Scientist: The target is the YebC/PmpR family DNA-binding transcriptional regulator from Streptococcus pneumoniae, possibly a single domain of it.

Target sequence: TRPPANVRAAFGKNGGNMGASGSVSYLFDNKGVIVFGGEDADAVFEQLLEADVDVDDVEAQEGTITVYTAPTDLHKAIVALRESGIEEFQVTELEMIPQSEVELSGEALETFEKLYSVLEDDEDVQKIYTNVDGF

Starting nanobody, numbered sequentially: EVQLVESGGGTVQPGGSLRLSCEVSGTDFSRTDNGWDRQAPGKQRELVATITSGGITDYADSVKGRFAISRDKDKNTVYLEMNNLKPEDTAVYYCDVLRPFPLGGIAAESWGQGTQVTVSS

Predicted starting complex, target first:
């Protein structure tokens, strides 16, 4: 796992780096995400590399394989996996993956929960991404 | 309330060009990351191009060299210039905006109703 300090919180609250504020790429990596049944992550990783897919990671857990690709390689990855014999996918989507996760408590958690609820209720919001653990 | 209005779609022959526009209101445009996605019938939604608030662009391999994304901060508008269009570019194109919120590292994603691009021989 990669549990470094929350990049956004460290940057904004602790006087951190002066990088471009307001950009989501600062806290998240945009990834293609593919999930399907399988056991051998290393074999899948090698297959995708051979198909010239920009693969960031392949994970296996409890009979399920999760593939993370560059967001612009999602379609190429799906094609390559189908050609290798995988026909059913549980997930094939673009996601913003947090670079690190953070735990909140007390007043900070209460403030976050209120903001999260406001966004959930906003009909113009289709997806919410956060690096806060438990959400 | 965030509003996204796409325009510029239409029907064009292979090799033709179109420029899509997306006017963004109801948010601080200078802080948003933007993009264009597309979805053809029966296919998965596909990221076409992105541009960060700082102007860094990225493209799907299938459109590199043919499409160009840009922003006009004065008009709160994101553009997608599409050249040398192919039948496989036929899809509904969606303007995508990602708004960051500082507390807790949260971002909200919104997309518009889409504009149809049809490339037919």
């Amino acid at each position: 796992t990669r549990p470094p300090a929350n990049v956004r919180a460290a940057f904004g609250k602790n006087g951190g780096n002066m990088g471009a504020s307001g950009s989501v790429s600062y806290l998240f990596d945009n990834k293609g995400v593919i999930v399907f049944g399988g056991e051998d992550a290393d074999a899948v990783f090698e297959q995708l590399l051979e198909a010239d897919v920009d693969v960031d990671d392949v994970e296996a857990q409890e009979g399920t394989i999760t593939v993370y690709t560059a967001p612009t390689d999602l379609h190429k990855a799906i094609v390559a996996l189908r050609e290798s014999g995988i026909e059913e996918f549980q997930v094939t989507e673009l996601e913003m993956i947090p670079q690190s996760e953070v735990e909140l408590s007390g007043e900070a958690l209460e403030t976050f929960e209120k903001l999260y609820s406001v966004l959930e209720d906003d009909e113009d919001v289709q997806k919410i991404y956060t690096n806060v653990d438990g959400f | 309330e965030v509003q996204l209005v796409e325009s510029g779609g239409g029907t064009v022959q292979p090799g033709g060009s179109l420029r899509l526009s997306c006017e963004v209101s109801g948010t601080d445009f200078s802080r948003t990351d933007n993009g264009w996605d597309r979805q053809a019938p029966g296919k998965q939604r596909e990221l076409v191009a992105t541009i960060t608030s700082g102007g860094i662009t990225d493209y799907a391999d299938s459109v590199k060299g043919r499409f160009a994304i840009s922003r006009d901060k004065d008009k709160n508008t994101v553009y997608l210039e599409m050249n040398n269009l192919k039948p496989e570019d036929t899809a509904v194109y969606y303007c995508d905006v990602l708004r960051p919120f500082p507390l807790g590292g949260i971002a909200a994603e919104s997309w518009g109703q889409g504009t149809q691009v049809t490339v037919s021989s």

Colleague: All structures and binding effects here are predictions from computer-modelled interfaces, not measurements.

Scientist: The binder's P100, in CDR3, rests against target G22 and V24. Is binding lost with P100I?

Colleague: No, it's predicted to be preserved. Isoleucine keeps the V24 contact but leaves G22, and the binder's G104 gains a backbone hydrogen bond to target T130. The changes seem to balance, and the parent stays.

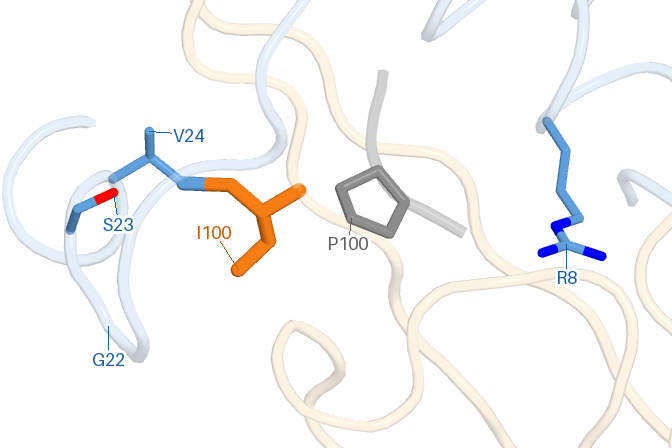
P100I near target G22, S23 and V24, with the old side chain gray, the new one orange and target residues blue. Throughout, dashed lines are the polar contacts of just the one model drawn; the text follows the consensus of the predictions, so the two can differ.

Scientist: G104, also in CDR3, has no steady contact with the target. With G104Y, is binding tightened or loosened?

Colleague: Tightened, by the look of the model. The pose shifts, and tyrosine takes over target T111 and F112 from the binder's L103. A broad aromatic ring probably covers this helix face well, where glycine offers no side chain. This variant becomes the parent.

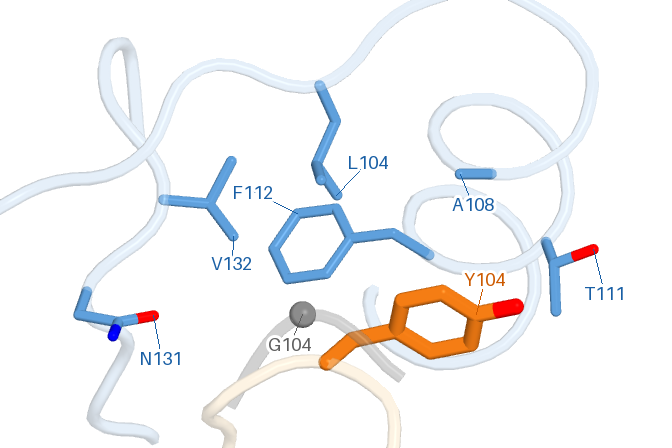
G104Y beside target L104, A108, T111 and F112.

Scientist: E109 in CDR3 pairs its backbone with target Q126 and K127, and both packs against and hydrogen-bonds to Y129. Is the E109L variant worth synthesizing if my goal is tighter binding?

Colleague: Yes, likely worth it, as predicted binding improves. Leucine keeps the backbone pairing and lies against K127 and Y129. Nonpolar contact with the lysine's carbon chain and the ring may outweigh the lost hydrogen bond. E109L is carried forward.

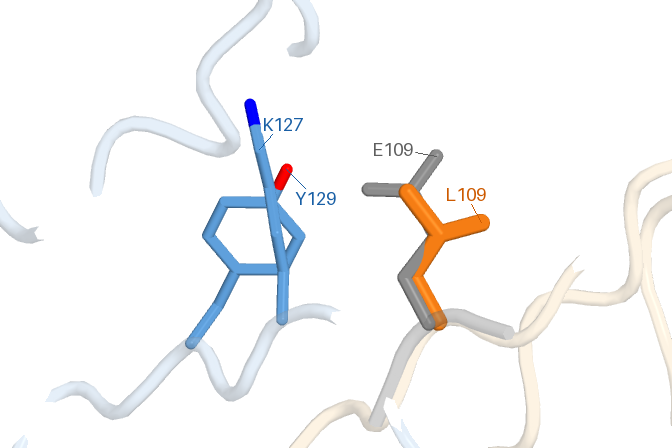
E109L with target K127 and Y129.

Scientist: R31 in CDR1 makes a backbone hydrogen bond to target S23, T52 in CDR2 touches G22, and G105 in CDR3 bonds through its backbone to T130 and N131. What's your best estimate of whether R31I, T52I and G105D together strengthen, weaken or preserve binding?

Colleague: They weaken it greatly, by this estimate. No reliable pose emerges, so contacts can't explain it. Aspartate might put an awkward charge beside the backbone pairing, but no mutation is isolated. The parent stands.

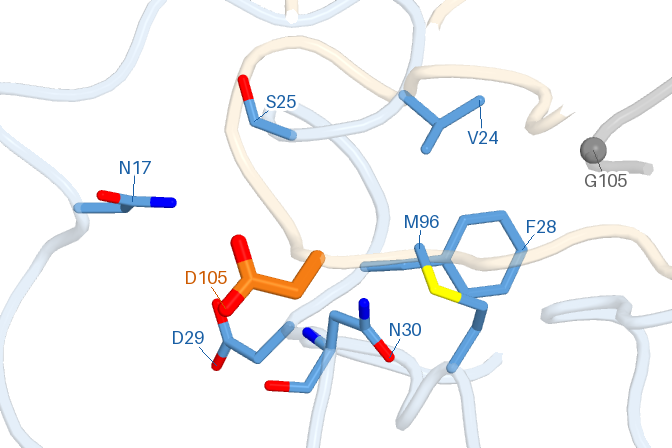
G105D, with the variant laid onto the parent's pose, and target V24, S25, F28 and M96.

Scientist: In CDR3, P102 touches target Y26, G105 bonds to T130 and N131, and L109 lies on K127 and Y129. Is binding lost with P102I, G105L and L109Q?

Colleague: Yes, predicted binding declines, so the parent stays. I102 reaches target F112 and L115, and L105 reaches F11 and V132, but the binder's Y104 loses T111 and F112. Q109 trades packing on K127 for a hydrogen bond to Y129. The new bulk may displace the tyrosine, though the effects can't be separated.

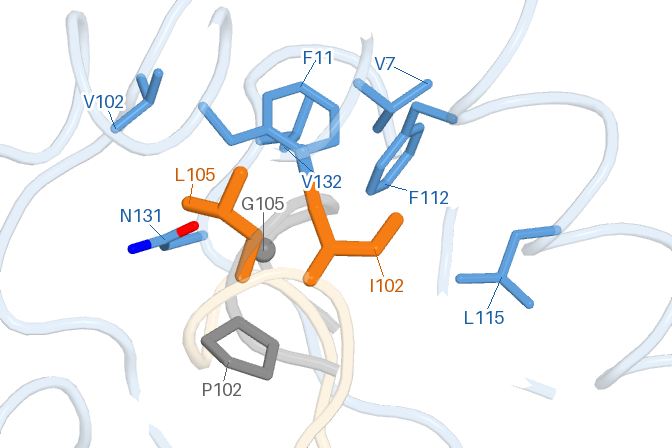
G105L and P102I near target F11, F112, L115 and V132.

Scientist: The binder's P100 now sits against target S23. With P100G, is binding tightened or loosened?

Colleague: Seemingly neither, in the prediction. Glycine only grazes target V24, and the binder's L98 loses Y129. The proline ring appears dispensable in this parent, which is retained.

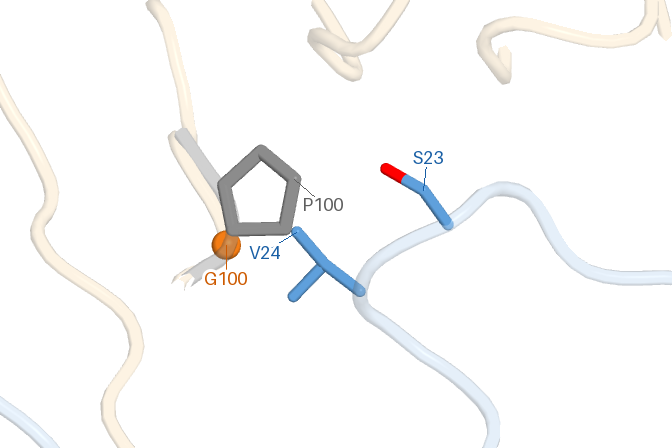
P100G beside target S23 and V24.

Scientist: T32 in CDR1 just brushes target S23. Is T32N worth making for tighter binding?

Colleague: Probably not; predicted binding looks unchanged. Asparagine finds no lasting contact, so this seems a peripheral position. The parent stays.

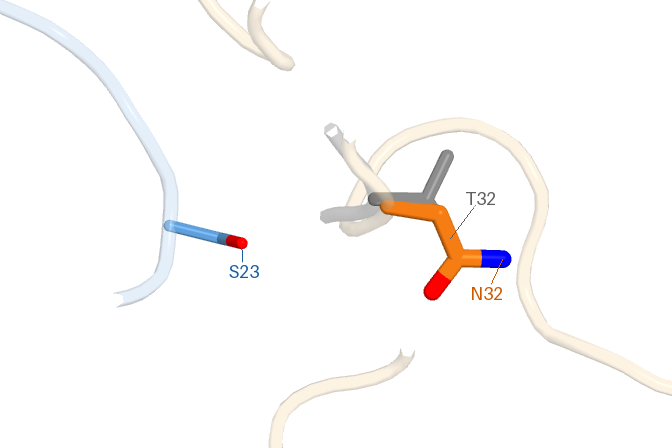
T32N near target S23.

Scientist: G54 in CDR2 grazes target S21. In CDR3, Y104 covers T111, F112 and L115, and S110 hydrogen-bonds to the D124 backbone. Would you estimate that G54E, Y104K and S110Y strengthen, weaken or preserve binding?

Colleague: They weaken it, by this estimate, and are dropped. E54 bonds to target S23, and K104 keeps the tyrosine's neighbors. Y110 packs against D124 and V125 without serine's hydrogen bond, and the binder's W111 loses its bond to Q126. A charge on a largely nonpolar patch could be costly, as could the lost bonds.

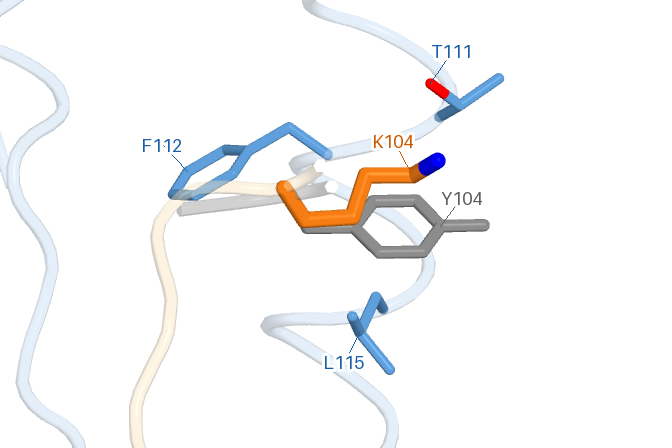
Y104K with target T111, F112 and L115.

Scientist: In CDR3, F101 packs against target L115 and L119, and Y104 against T111, F112 and L115. A107 touches F28 and Y129 and pairs with the Y129 backbone. Is binding lost with F101Y, Y104P and A107S?

Colleague: Yes, predicted binding falls sharply, and the model can't place the binder with confidence. Removing a ring and adding hydroxyls at nonpolar contacts are plausible causes, but none is singled out. The parent is kept.

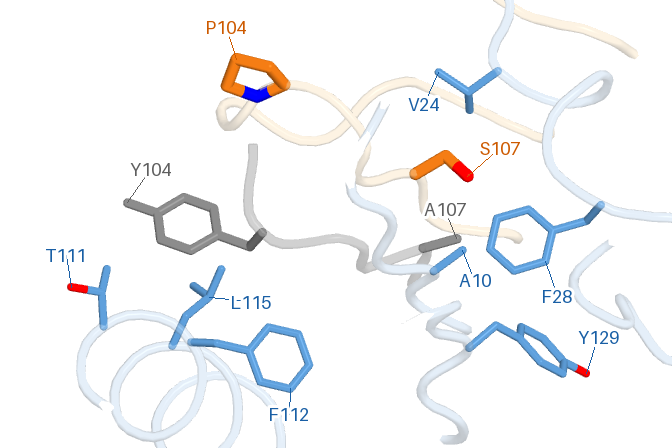
A107S and Y104P with target F28, T111, F112, L115 and Y129.

Scientist: The binder's T32 grazes target S23, P100 rests on S23, and L98 in CDR3 contacts V24, M96 and Y129. With T32N, L98Y and P100G, is binding tightened or loosened?

Colleague: Tightened, by the look of the prediction, and this becomes the parent. The pose shifts: Y98 packs only on target M96, G100 pairs its backbone with G22, and N32 has no steady partner. The binder's D33 bonds to S25, and its framework trades contacts around target T72 to H75. T32N and P100G were each neutral alone, so the gain may come from L98Y or from the combination.

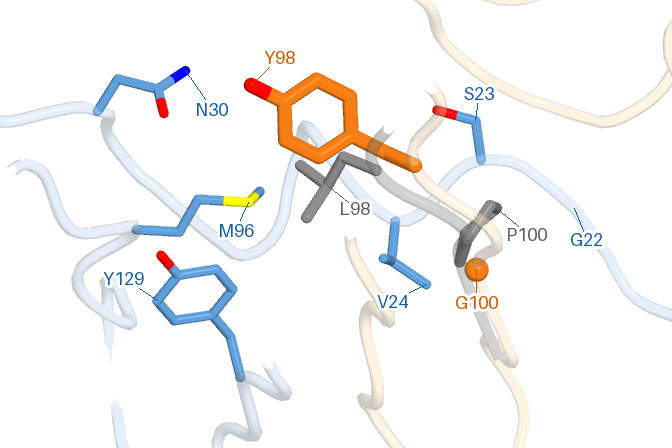
L98Y and P100G near target G22, V24, M96 and Y129.

Scientist: The binder's R31 now lies against target S21, bonds to its backbone and pairs with the S23 backbone. Is R31S worth synthesizing for tighter binding?

Colleague: Probably not; the predicted strength is about the same. Serine merely skims S21 through S23, and the binder's D33 loses S25 while its W111 gains K127. Arginine's contacts with this loop apparently add little. The parent is unchanged.

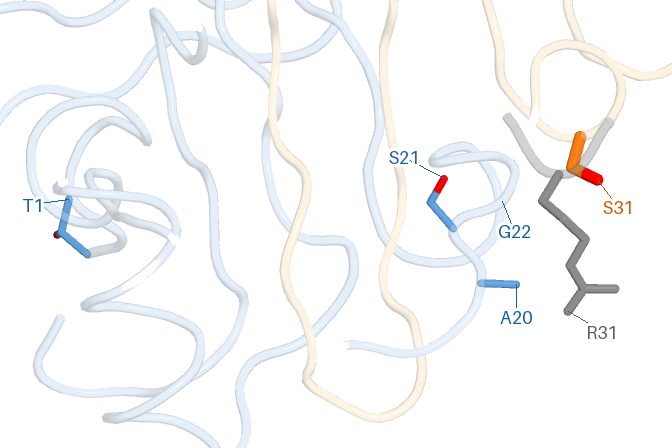
R31S beside target A20, S21 and G22.

Scientist: The binder's G100 has that backbone bond to target G22. What's your estimate for G100P: stronger, weaker or preserved binding?

Colleague: Weaker, by this estimate. Proline packs against target S23 and V24, but the G22 bond disappears, the pose shifts, and the binder's D33 loses its bonds to S23 and S25. Proline lacks a backbone NH and restricts the loop, which may matter with Y98 present, although the same swap made little difference earlier. Glycine stays.

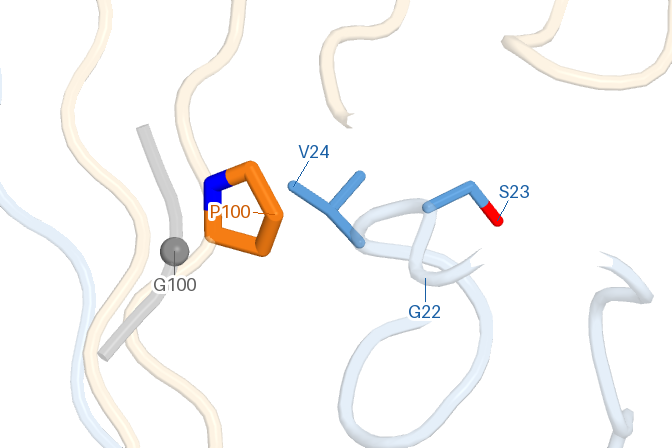
G100P with target G22, S23 and V24.

Scientist: The binder's R31 contacts target S21 and S23, its Y104 covers F11, T111, F112 and L115, and its L109 lies on K127 and Y129. Is binding lost with R31F, Y104H and L109F?

Colleague: Yes, it's predicted to decline, so the parent remains. In a shifted pose, F31 hardly reaches target R8 and S23, H104 loses F11, and F109 loses Y129. The binder's D33 also lets go of S23 and S25. Poorer nonpolar coverage may contribute, though the blame can't be divided.

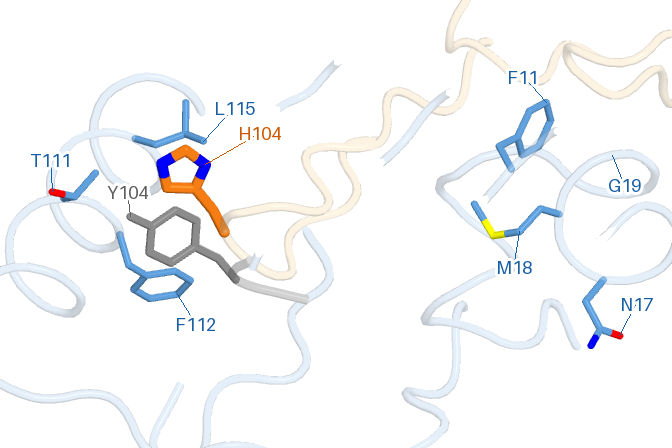
Y104H near target F11, T111, F112 and L115.

Scientist: The binder's G100 bonds to target G22, its G105 to T130 and N131, and its S110 to D124. With G100I, G105Q and S110T, is binding tightened or loosened?

Colleague: Much loosened, by the look of the model. The pose shifts, with I100 moving to target A10 and Q105 to F11 and M18, and the bonds to G22 and N131 vanish. T110 keeps its bond to D124. Side chains in place of both glycines may disrupt the loop's fit, though neither is isolated. The variant is set aside.

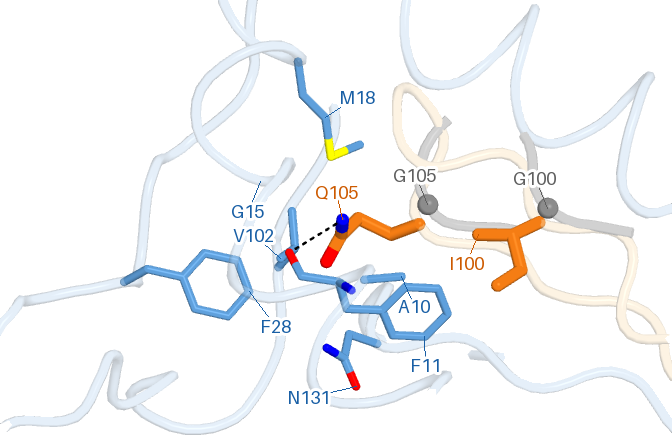
G105Q and G100I, with the parent laid onto the new pose, near target A10, F11, M18 and N131.

Scientist: The binder's R31 contacts target S21 and S23. In CDR3, L103 has no steady partner, while A107 touches M96 and pairs with the Y129 backbone. Is a variant with R31S, L103P and A107M worth synthesizing for tighter binding?

Colleague: Yes, likely worth it; it's predicted to bind better and becomes the parent. M107 keeps the backbone bond and spreads across target S25, F28, M96 and Y129. S31 grazes S23, and P103 has no steady contact. Flexible methionine filling a mostly nonpolar hollow is an appealing explanation, especially as R31S alone was neutral, but proline could also help by shaping the loop.

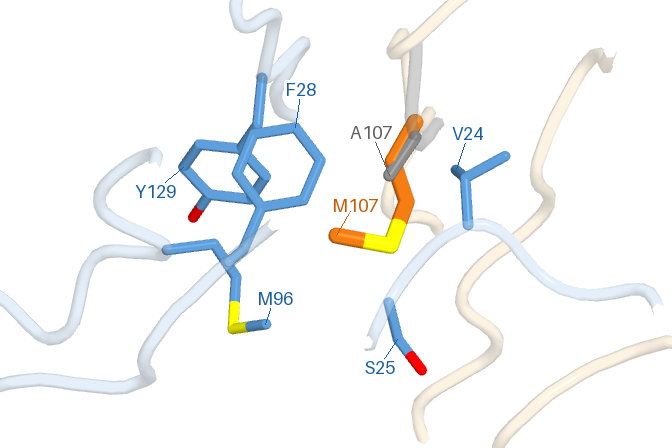
A107M with target S25, F28, M96 and Y129.

Scientist: Which design comes out best overall?

Colleague: That last variant, carrying R31S, T32N, L98Y, P100G, L103P, G104Y, A107M and E109L. Its predicted binding is far better than the starting design's, with moderate confidence in the interface.

Final sequence: EVQLVESGGGTVQPGGSLRLSCEVSGTDFSSNDNGWDRQAPGKQRELVATITSGGITDYADSVKGRFAISRDKDKNTVYLEMNNLKPEDTAVYYCDVYRGFPPYGIMALSWGQGTQVTVSS

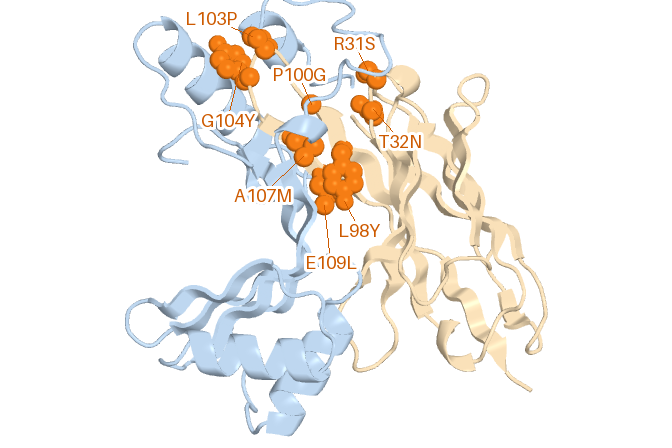
The final complex, with the target pale blue, the binder pale orange and side chains that differ from the start as orange spheres.

Scientist: So what does this target want from a binder?

Colleague: The predictions favor a CDR3 that pairs its backbone with the target's Q126 to N131 stretch, through binder positions 105, 107 and 109, with nonpolar side chains alongside. The binder's F101, I106 and A108 cover the region around target L115 and L119, though none was changed alone. The clearest gains are tyrosine at binder position 104, against target T111 and F112, and leucine at 109, against K127 and Y129. Methionine at 107 and tyrosine at 98 also look useful, but only arrived in combinations. Positions 31 and 32 tolerate the small polar residues tried.

The predictions argue against proline at 100 once Y98 is present. Every variant that replaced the binder's G105, Y104, L109 or S110 also fared worse, always alongside other mutations, so the cautious choice is to keep them and avoid crowding the backbone pairing or putting charge on the nonpolar patches.